The surface that this nanobody covers on its target, a DUF222 domain-containing protein from Actinomycetota, is largely helical, with alanines and leucines lying among aromatic and charged side chains. All structures and binding effects described here are computed rather than measured.

Target sequence: MEANESTPLSAAEQMFVQYSAQLAEAVDAVLVDWVCNCVKNRAASAGMSLDQSQLAGSQDAGEQCRTDVSARMRALLQTDLDAQQGSPLSLLRSSTGYATAVLKSAGVPEVQRDEFEQRAFPEDIYGLAPASFSDVDERLRDPGLEWGAAKAHLHLLRRREAGQR

Starting nanobody, numbered sequentially rather than by an antibody scheme: QLQLQESGPGLVKPSETLSLTCTVSGGSISRSGLLWGWIRQPPGKGLEWIGHIYNLEDTYYEPSLENRVTISVDTSKNQFSLKLSSVTAADTAVYYCARLDFNEGTFHRGQGTLVTVSS

Structure prediction before any mutation:
Amino acid sequence: MEANESTPLSAAEQMFVQYSAQLAEAVDAVLVDWVCNCVKNRAASAGMSLDQSQLAGSQDAGEQCRTDVSARMRALLQTDLDAQQGSPLSLLRSSTGYATAVLKSAGVPEVQRDEFEQRAFPEDIYGLAPASFSDVDERLRDPGLEWGAAKAHLHLLRRREAGQR
Amino acid sequence: QLQLQESGPGLVKPSETLSLTCTVSGGSISRSGLLWGWIRQPPGKGLEWIGHIYNLEDTYYEPSLENRVTISVDTSKNQFSLKLSSVTAADTAVYYCARLDFNEGTFHRGQGTLVTVSS
């Protein structure tokens, strides 16, 4: 895309684009498993086994999550969100609703959460909200860190170009 | 075979300075295009990028930590360091050092070290 020059800023922009796409593909690859695992693990913690209809339902919820979320996640990861480093994570947190719906339908009791968690994430009645990409899936740990580092570096260079410190 | 290893005190008193060193082996800290950074994970929370130094000269620090953090490099020892001043219990975390190589597009991190801020 850059025609005549590779500057430190343009190189950082290219790396941010690359790592954003990489993380978006990694997220897309794990979303179905994530929803299904959230349902399965929470039900198991409540001493409940899912029947085949409920397992199929969790698979369907995971596919719907991937369909609804993947393109939006790709767009958010490519956006330079100075004050909003957690905006892609906020989408993942709200996406726990797909697993929550299955758990409610299956009759899984809500979990007790501490007062801070209840205030911060009131909709997360099963305590599913991830705090980091690696909480979603281990495969996201390093892609998430790479994306974060590239973003932080791009912010550094943009501040320097704007004459700010 | 690049390896990064964190070292430093595991216990720091409130209001004091947390000081960690990352020792780099299997690669030179002086190569261009390298970002050397510090990451932390407070208990039960997500990973937070603390800051980095790029090409041994340009620093970026997380804005909420900017007034308390310094990252520096000792090329003679192939090491880089984190200092975080005026710590509180909120700074208790596992701390990782990391390298991002913009030339190769690769990422490496250490195993992490727990630092507890406690009286």

The starting nanobody serves as the current lead, and each design is built on and compared with whichever sequence holds that place. The first design makes the substitution D58M in CDR2, where Asp58 forms a salt bridge with target Arg160. Looking at D58M, the predicted binding verdict is unfavorable. No reliable bound structure emerges, but methionine may offer too little in exchange for the charge pair.

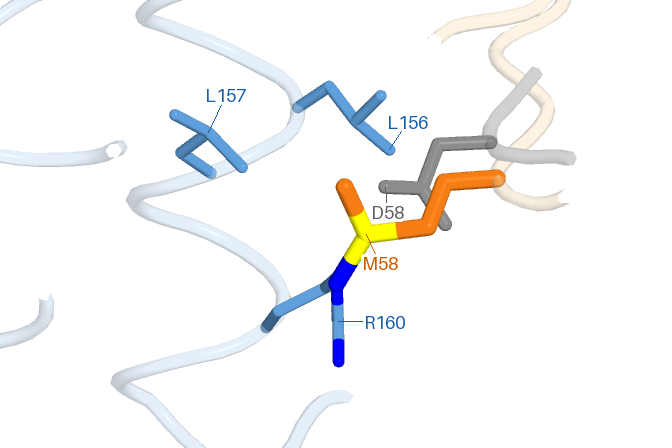
D58M is shown with the old side chain in gray, the new one in orange, and target Leu156, Leu157 and Arg160 in blue. The close-ups each come from a single predicted structure, whose polar contacts are dashed; the discussion ignores those that don't recur across predictions.

L100V shortens CDR3 residue Leu100, which rests against target Tyr19 and Ala149. Put simply, L100V is predicted to make this binder stick less tightly. Its contacts are uncertain, though valine plausibly falls short of the surface that leucine reaches.

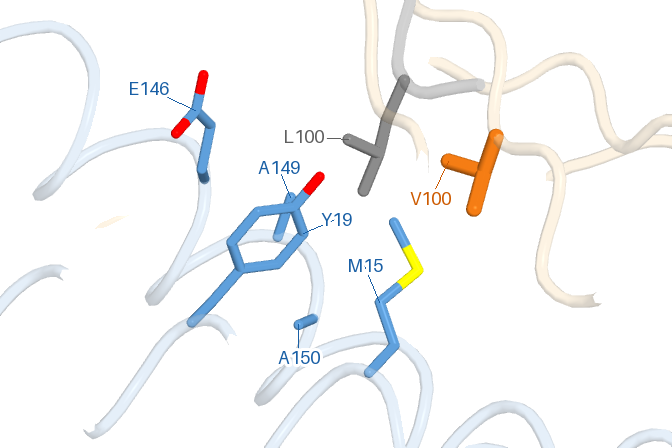
L100V is shown with target Met15, Tyr19, Glu146, Ala149 and Ala150.

L100F replaces the same leucine, beside target Tyr19 and Ala149, with an aromatic residue. All told, the L100F variant is expected to bind more weakly. It cannot be placed with confidence, but the result suggests that shape matters here as well as hydrophobicity.

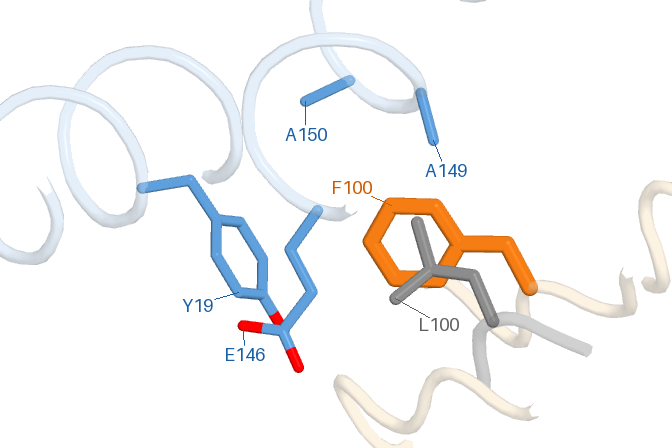
L100F is shown with target Tyr19, Glu146, Ala149 and Ala150.

L100A cuts the side chain touching target Tyr19 and Ala149 down to a methyl group. Modelled binding after L100A is weaker. Ala100 keeps no lasting contact and the nanobody shifts on the target, so leucine probably helps to seat it.

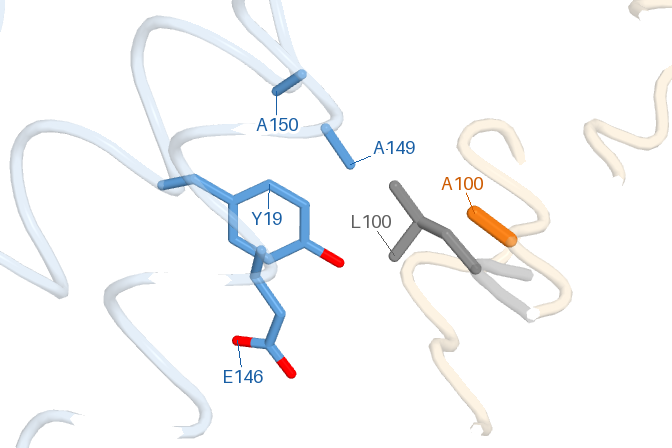
L100A appears beside target Tyr19, Glu146, Ala149 and Ala150.

Y60K alters CDR2, where Tyr60 lies against target Ala152, His155 and Leu156. For Y60K, the computed verdict is strongly unfavorable. The bound arrangement is unresolved, but a flexible, charged lysine is likely a poor cover for this largely nonpolar patch.

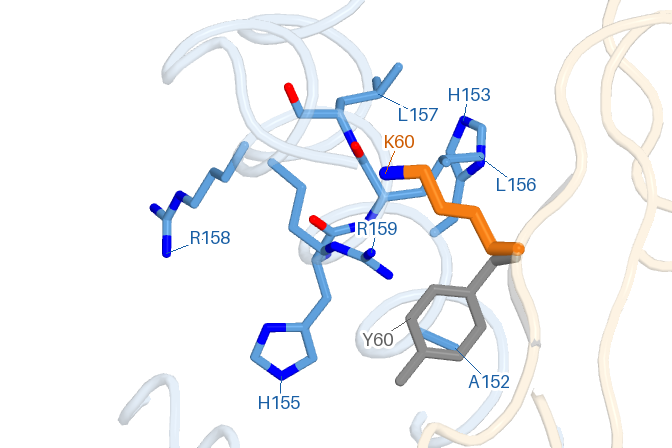
Y60K, laid onto the earlier design's pose, is shown with target residues including Ala152, His155 and Leu156.

Y54Q puts an amide in place of the CDR2 ring that leans on target His153. Put simply, Y54Q is predicted to make the binder stick far less tightly. No dependable pose is available, although losing the contact between the rings is a reasonable explanation.

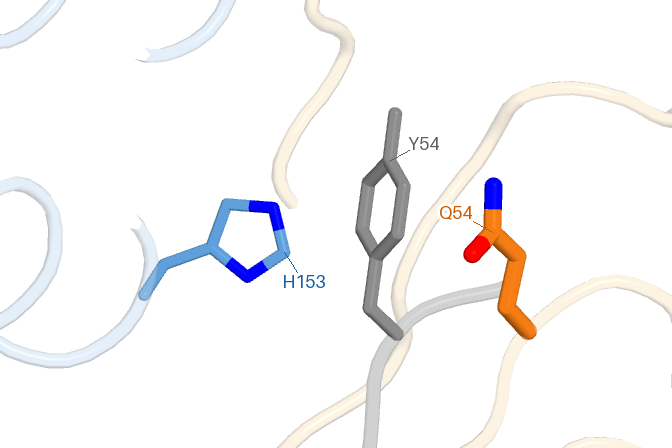
Y54Q is shown with target His153.

Y60D+L100Y+F102N+G105R changes CDR2 and CDR3 together. In the current lead, Tyr60 touches target Ala152, His155 and Leu156, and Leu100 meets target Tyr19 and Ala149. Binder Phe102 contacts target Ala12, Met15 and His153, while the Gly105 backbone hydrogen-bonds to target Tyr19. All told, this variant is expected to bind much more weakly. Its placement is uncertain. Trading aromatic rings for small polar groups may cost packing, but no single substitution can be blamed.

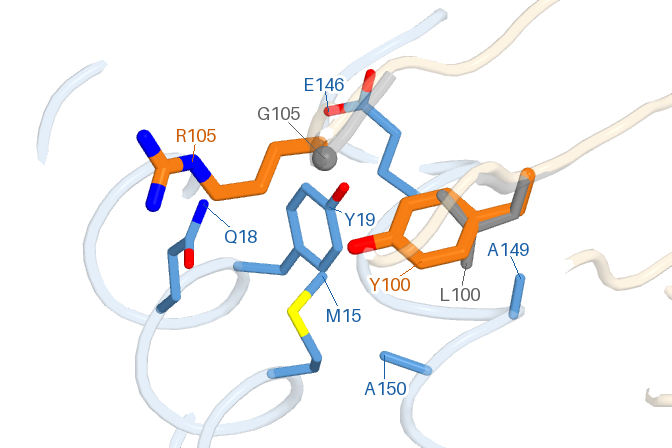
L100Y and G105R, laid onto the earlier design's pose, are shown with target residues including Gln18, Tyr19 and Ala149.

L35G+T59A+G105K+F107L spans all three CDRs. Binder Leu35 contacts target His153, Thr59 grazes target Leu156, Gly105 makes its backbone bond to target Tyr19, and Phe107 covers target Leu145 and Glu146. Predicted binding after these substitutions is far weaker. The new contacts cannot be trusted. Smaller side chains at 35 and 107 could leave gaps, though the individual effects are not separable.

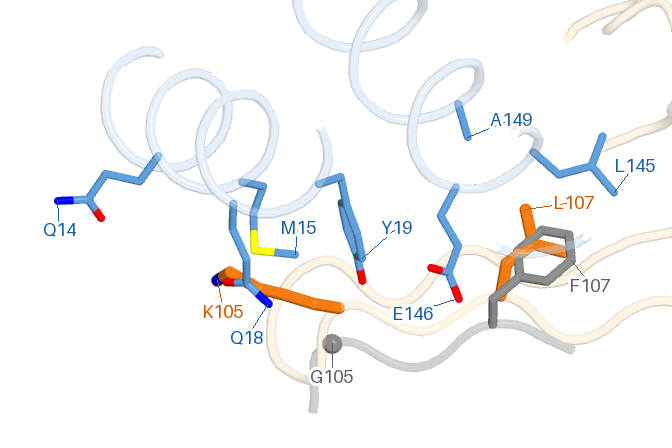
F107L and G105K, laid onto the earlier design's pose, are shown with target residues including Tyr19, Leu145 and Glu146.

Y54S places a small serine where Tyr54 meets target His153. Looking at Y54S, the modelled verdict is strongly unfavorable. Again no pose is secure, but the glutamine and serine results together suggest that a polar group cannot stand in for the ring.

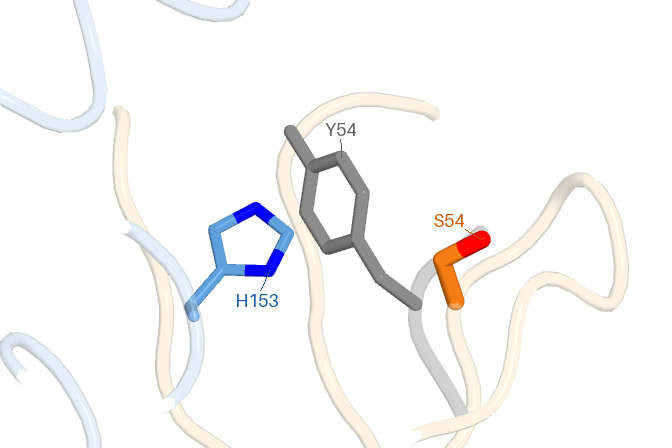
Y54S is shown with target His153.

Y54N+Y60F+L100W+T106W changes the residues lying on target His153 (Tyr54), on target Ala152, His155 and Leu156 (Tyr60), and on target Tyr19 and Ala149 (Leu100). CDR3 residue Thr106 only brushes target Tyr19. Put simply, the combination is predicted to stick far less tightly. It has no convincing bound structure. The earlier results make positions 54 and 100 likely contributors, without clearing the others.

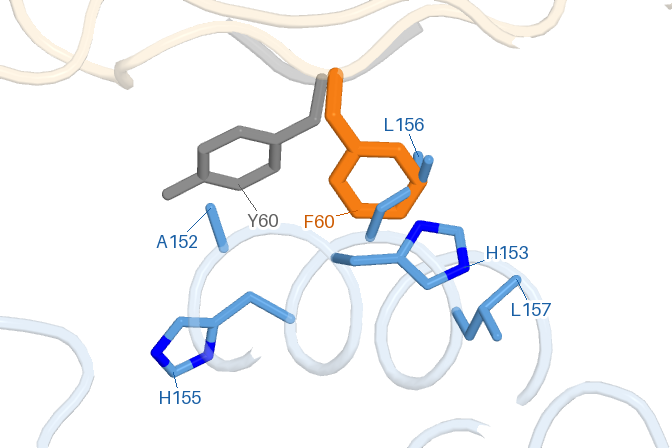
Y60F, laid onto the earlier design's pose, is shown with target residues including Ala152, His155 and Leu156.

F102Y adds a hydroxyl to the CDR3 ring that contacts target Ala12, Met15 and His153. All told, the F102Y variant is computed to bind more weakly. Its geometry is in doubt, but the hydroxyl may be hard to accommodate in these mostly nonpolar surroundings. The starting nanobody is still the current lead.

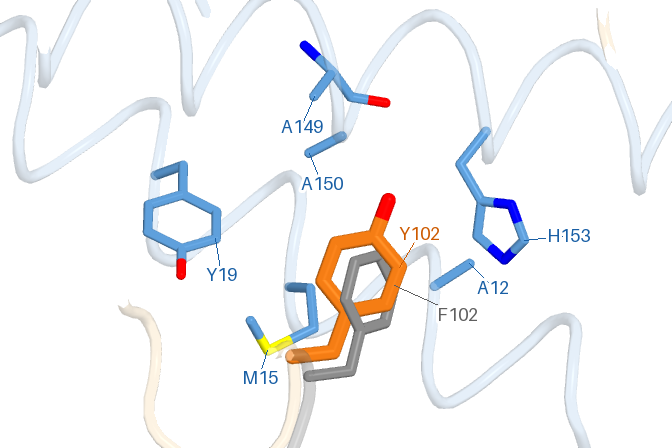
F102Y, laid onto the earlier design's pose, is shown with target residues including Ala12, Met15 and His153.

R31S+D58Y+Y60W+N103T replaces Asp58, the salt bridge partner of target Arg160, and Tyr60, which covers target Ala152, His155 and Leu156. Neither Arg31 in CDR1 nor Asn103 in CDR3 touches the target consistently. Predicted binding after these substitutions is stronger, and this design becomes the current lead.

Tyr58 now lies against target Pro8, His153, Leu157 and Arg160, Trp60 rests on target Ala152, and Ser31 and Thr103 make no stable contact. Neighbouring residues adjust too. Framework Trp49 gains contact with target Leu145 and a hydrogen bond to its backbone. Binder His52 trades target Ala152 for Ala149 and loses its hydrogen bond to target His153, which also loses contact with binder Leu35. Broad aromatic packing at 58 may repay the lost salt bridge, but the gain can be assigned only to the whole set.

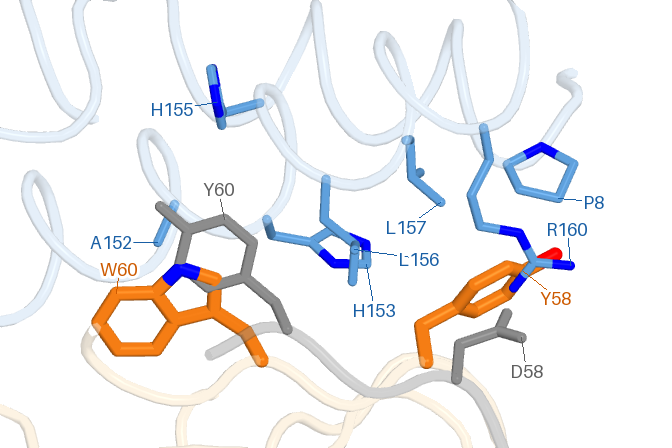
D58Y and Y60W are shown with target residues including Pro8, Ala152, His153, Leu157 and Arg160.

L34V shortens a CDR1 leucine that has no persistent contact with the target. Looking at L34V, the predicted verdict is favorable, and the substitution joins the current lead. Val34 also stays clear of the target, while binder Tyr58 loses touch with target Pro8. These contacts do not explain the gain.

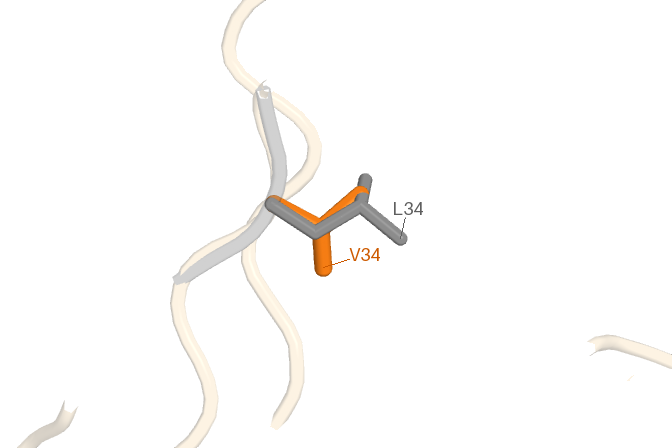
L34V is shown with no target residue near enough to be drawn.

D101S removes a negative charge from CDR3, where Asp101 just grazes target Tyr19. Put simply, D101S is expected to make the binder stick more tightly, and it too is carried forward. Ser101 touches that tyrosine just as lightly, so any benefit is presumably indirect, perhaps through charge or loop shape.

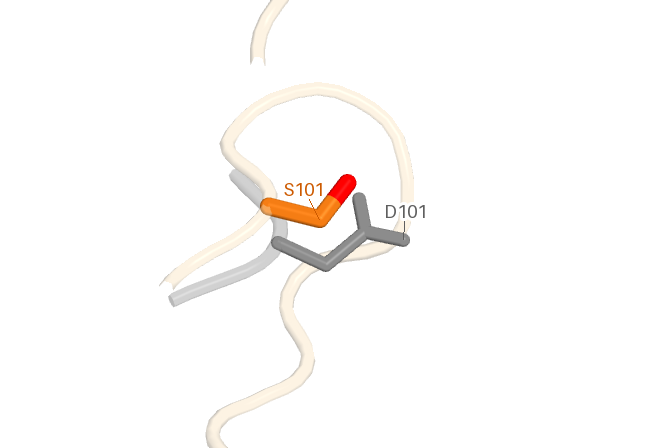
D101S is shown with no target residue near enough to be drawn.

G105L adds a side chain at CDR3 residue Gly105, which in the current lead only brushes target Tyr19. All told, the G105L variant is predicted to bind about the same, and it is not kept. Leu105 reaches target Gln18, a reminder that an added contact need not bring a net gain.

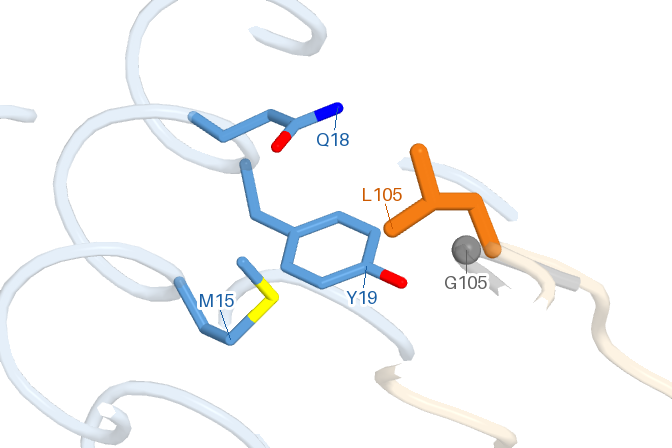
G105L is shown with target Met15, Gln18 and Tyr19.

The best design overall is R31S+L34V+D58Y+Y60W+D101S+N103T. Its predicted binding is far better than that of the starting nanobody, and its interface is modelled with moderate confidence.

Final sequence: QLQLQESGPGLVKPSETLSLTCTVSGGSISSSGVLWGWIRQPPGKGLEWIGHIYNLEYTWYEPSLENRVTISVDTSKNQFSLKLSSVTAADTAVYYCARLSFTEGTFHRGQGTLVTVSS

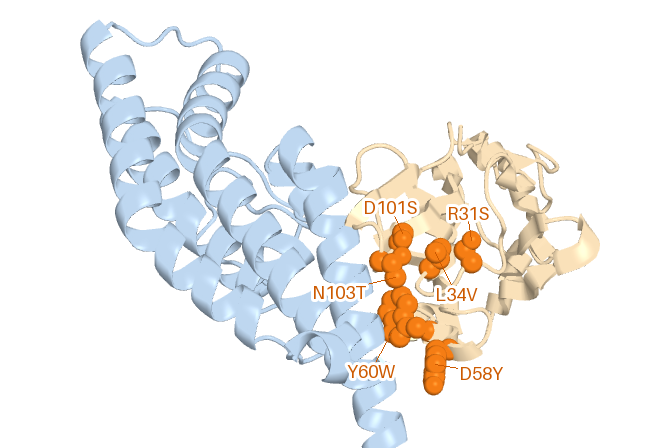
The final complex is shown with the target in pale blue, the binder in pale orange, and side chains that differ from the start as orange spheres.

For this target, the predictions favor aromatic and aliphatic cover along the helical surface from Leu145 to Arg160. In CDR2, that means Tyr54 on target His153 and His52 on target Ala149 and His153. It also means Tyr58 reaching target His153, Leu157 and Arg160 and Trp60 over target Ala152, although these last two are supported only as part of a set.

In CDR3, the predictions favor leucine at 100, against target Tyr19 and Glu146, and phenylalanine at 102, against target Met15, Tyr19 and His153. Binder Phe107 and framework Ile39, Leu47 and Trp49 surround target Leu145, and binder Arg109 forms a salt bridge with target Asp142, though none of these is tested alone. Away from the main contacts, binder Val34 and Ser101 are preferred.

The substitutions to avoid, by the same predictions, are nonaromatic polar residues at 54, methionine at 58, lysine at 60, smaller or aromatic residues at 100, and tyrosine at 102.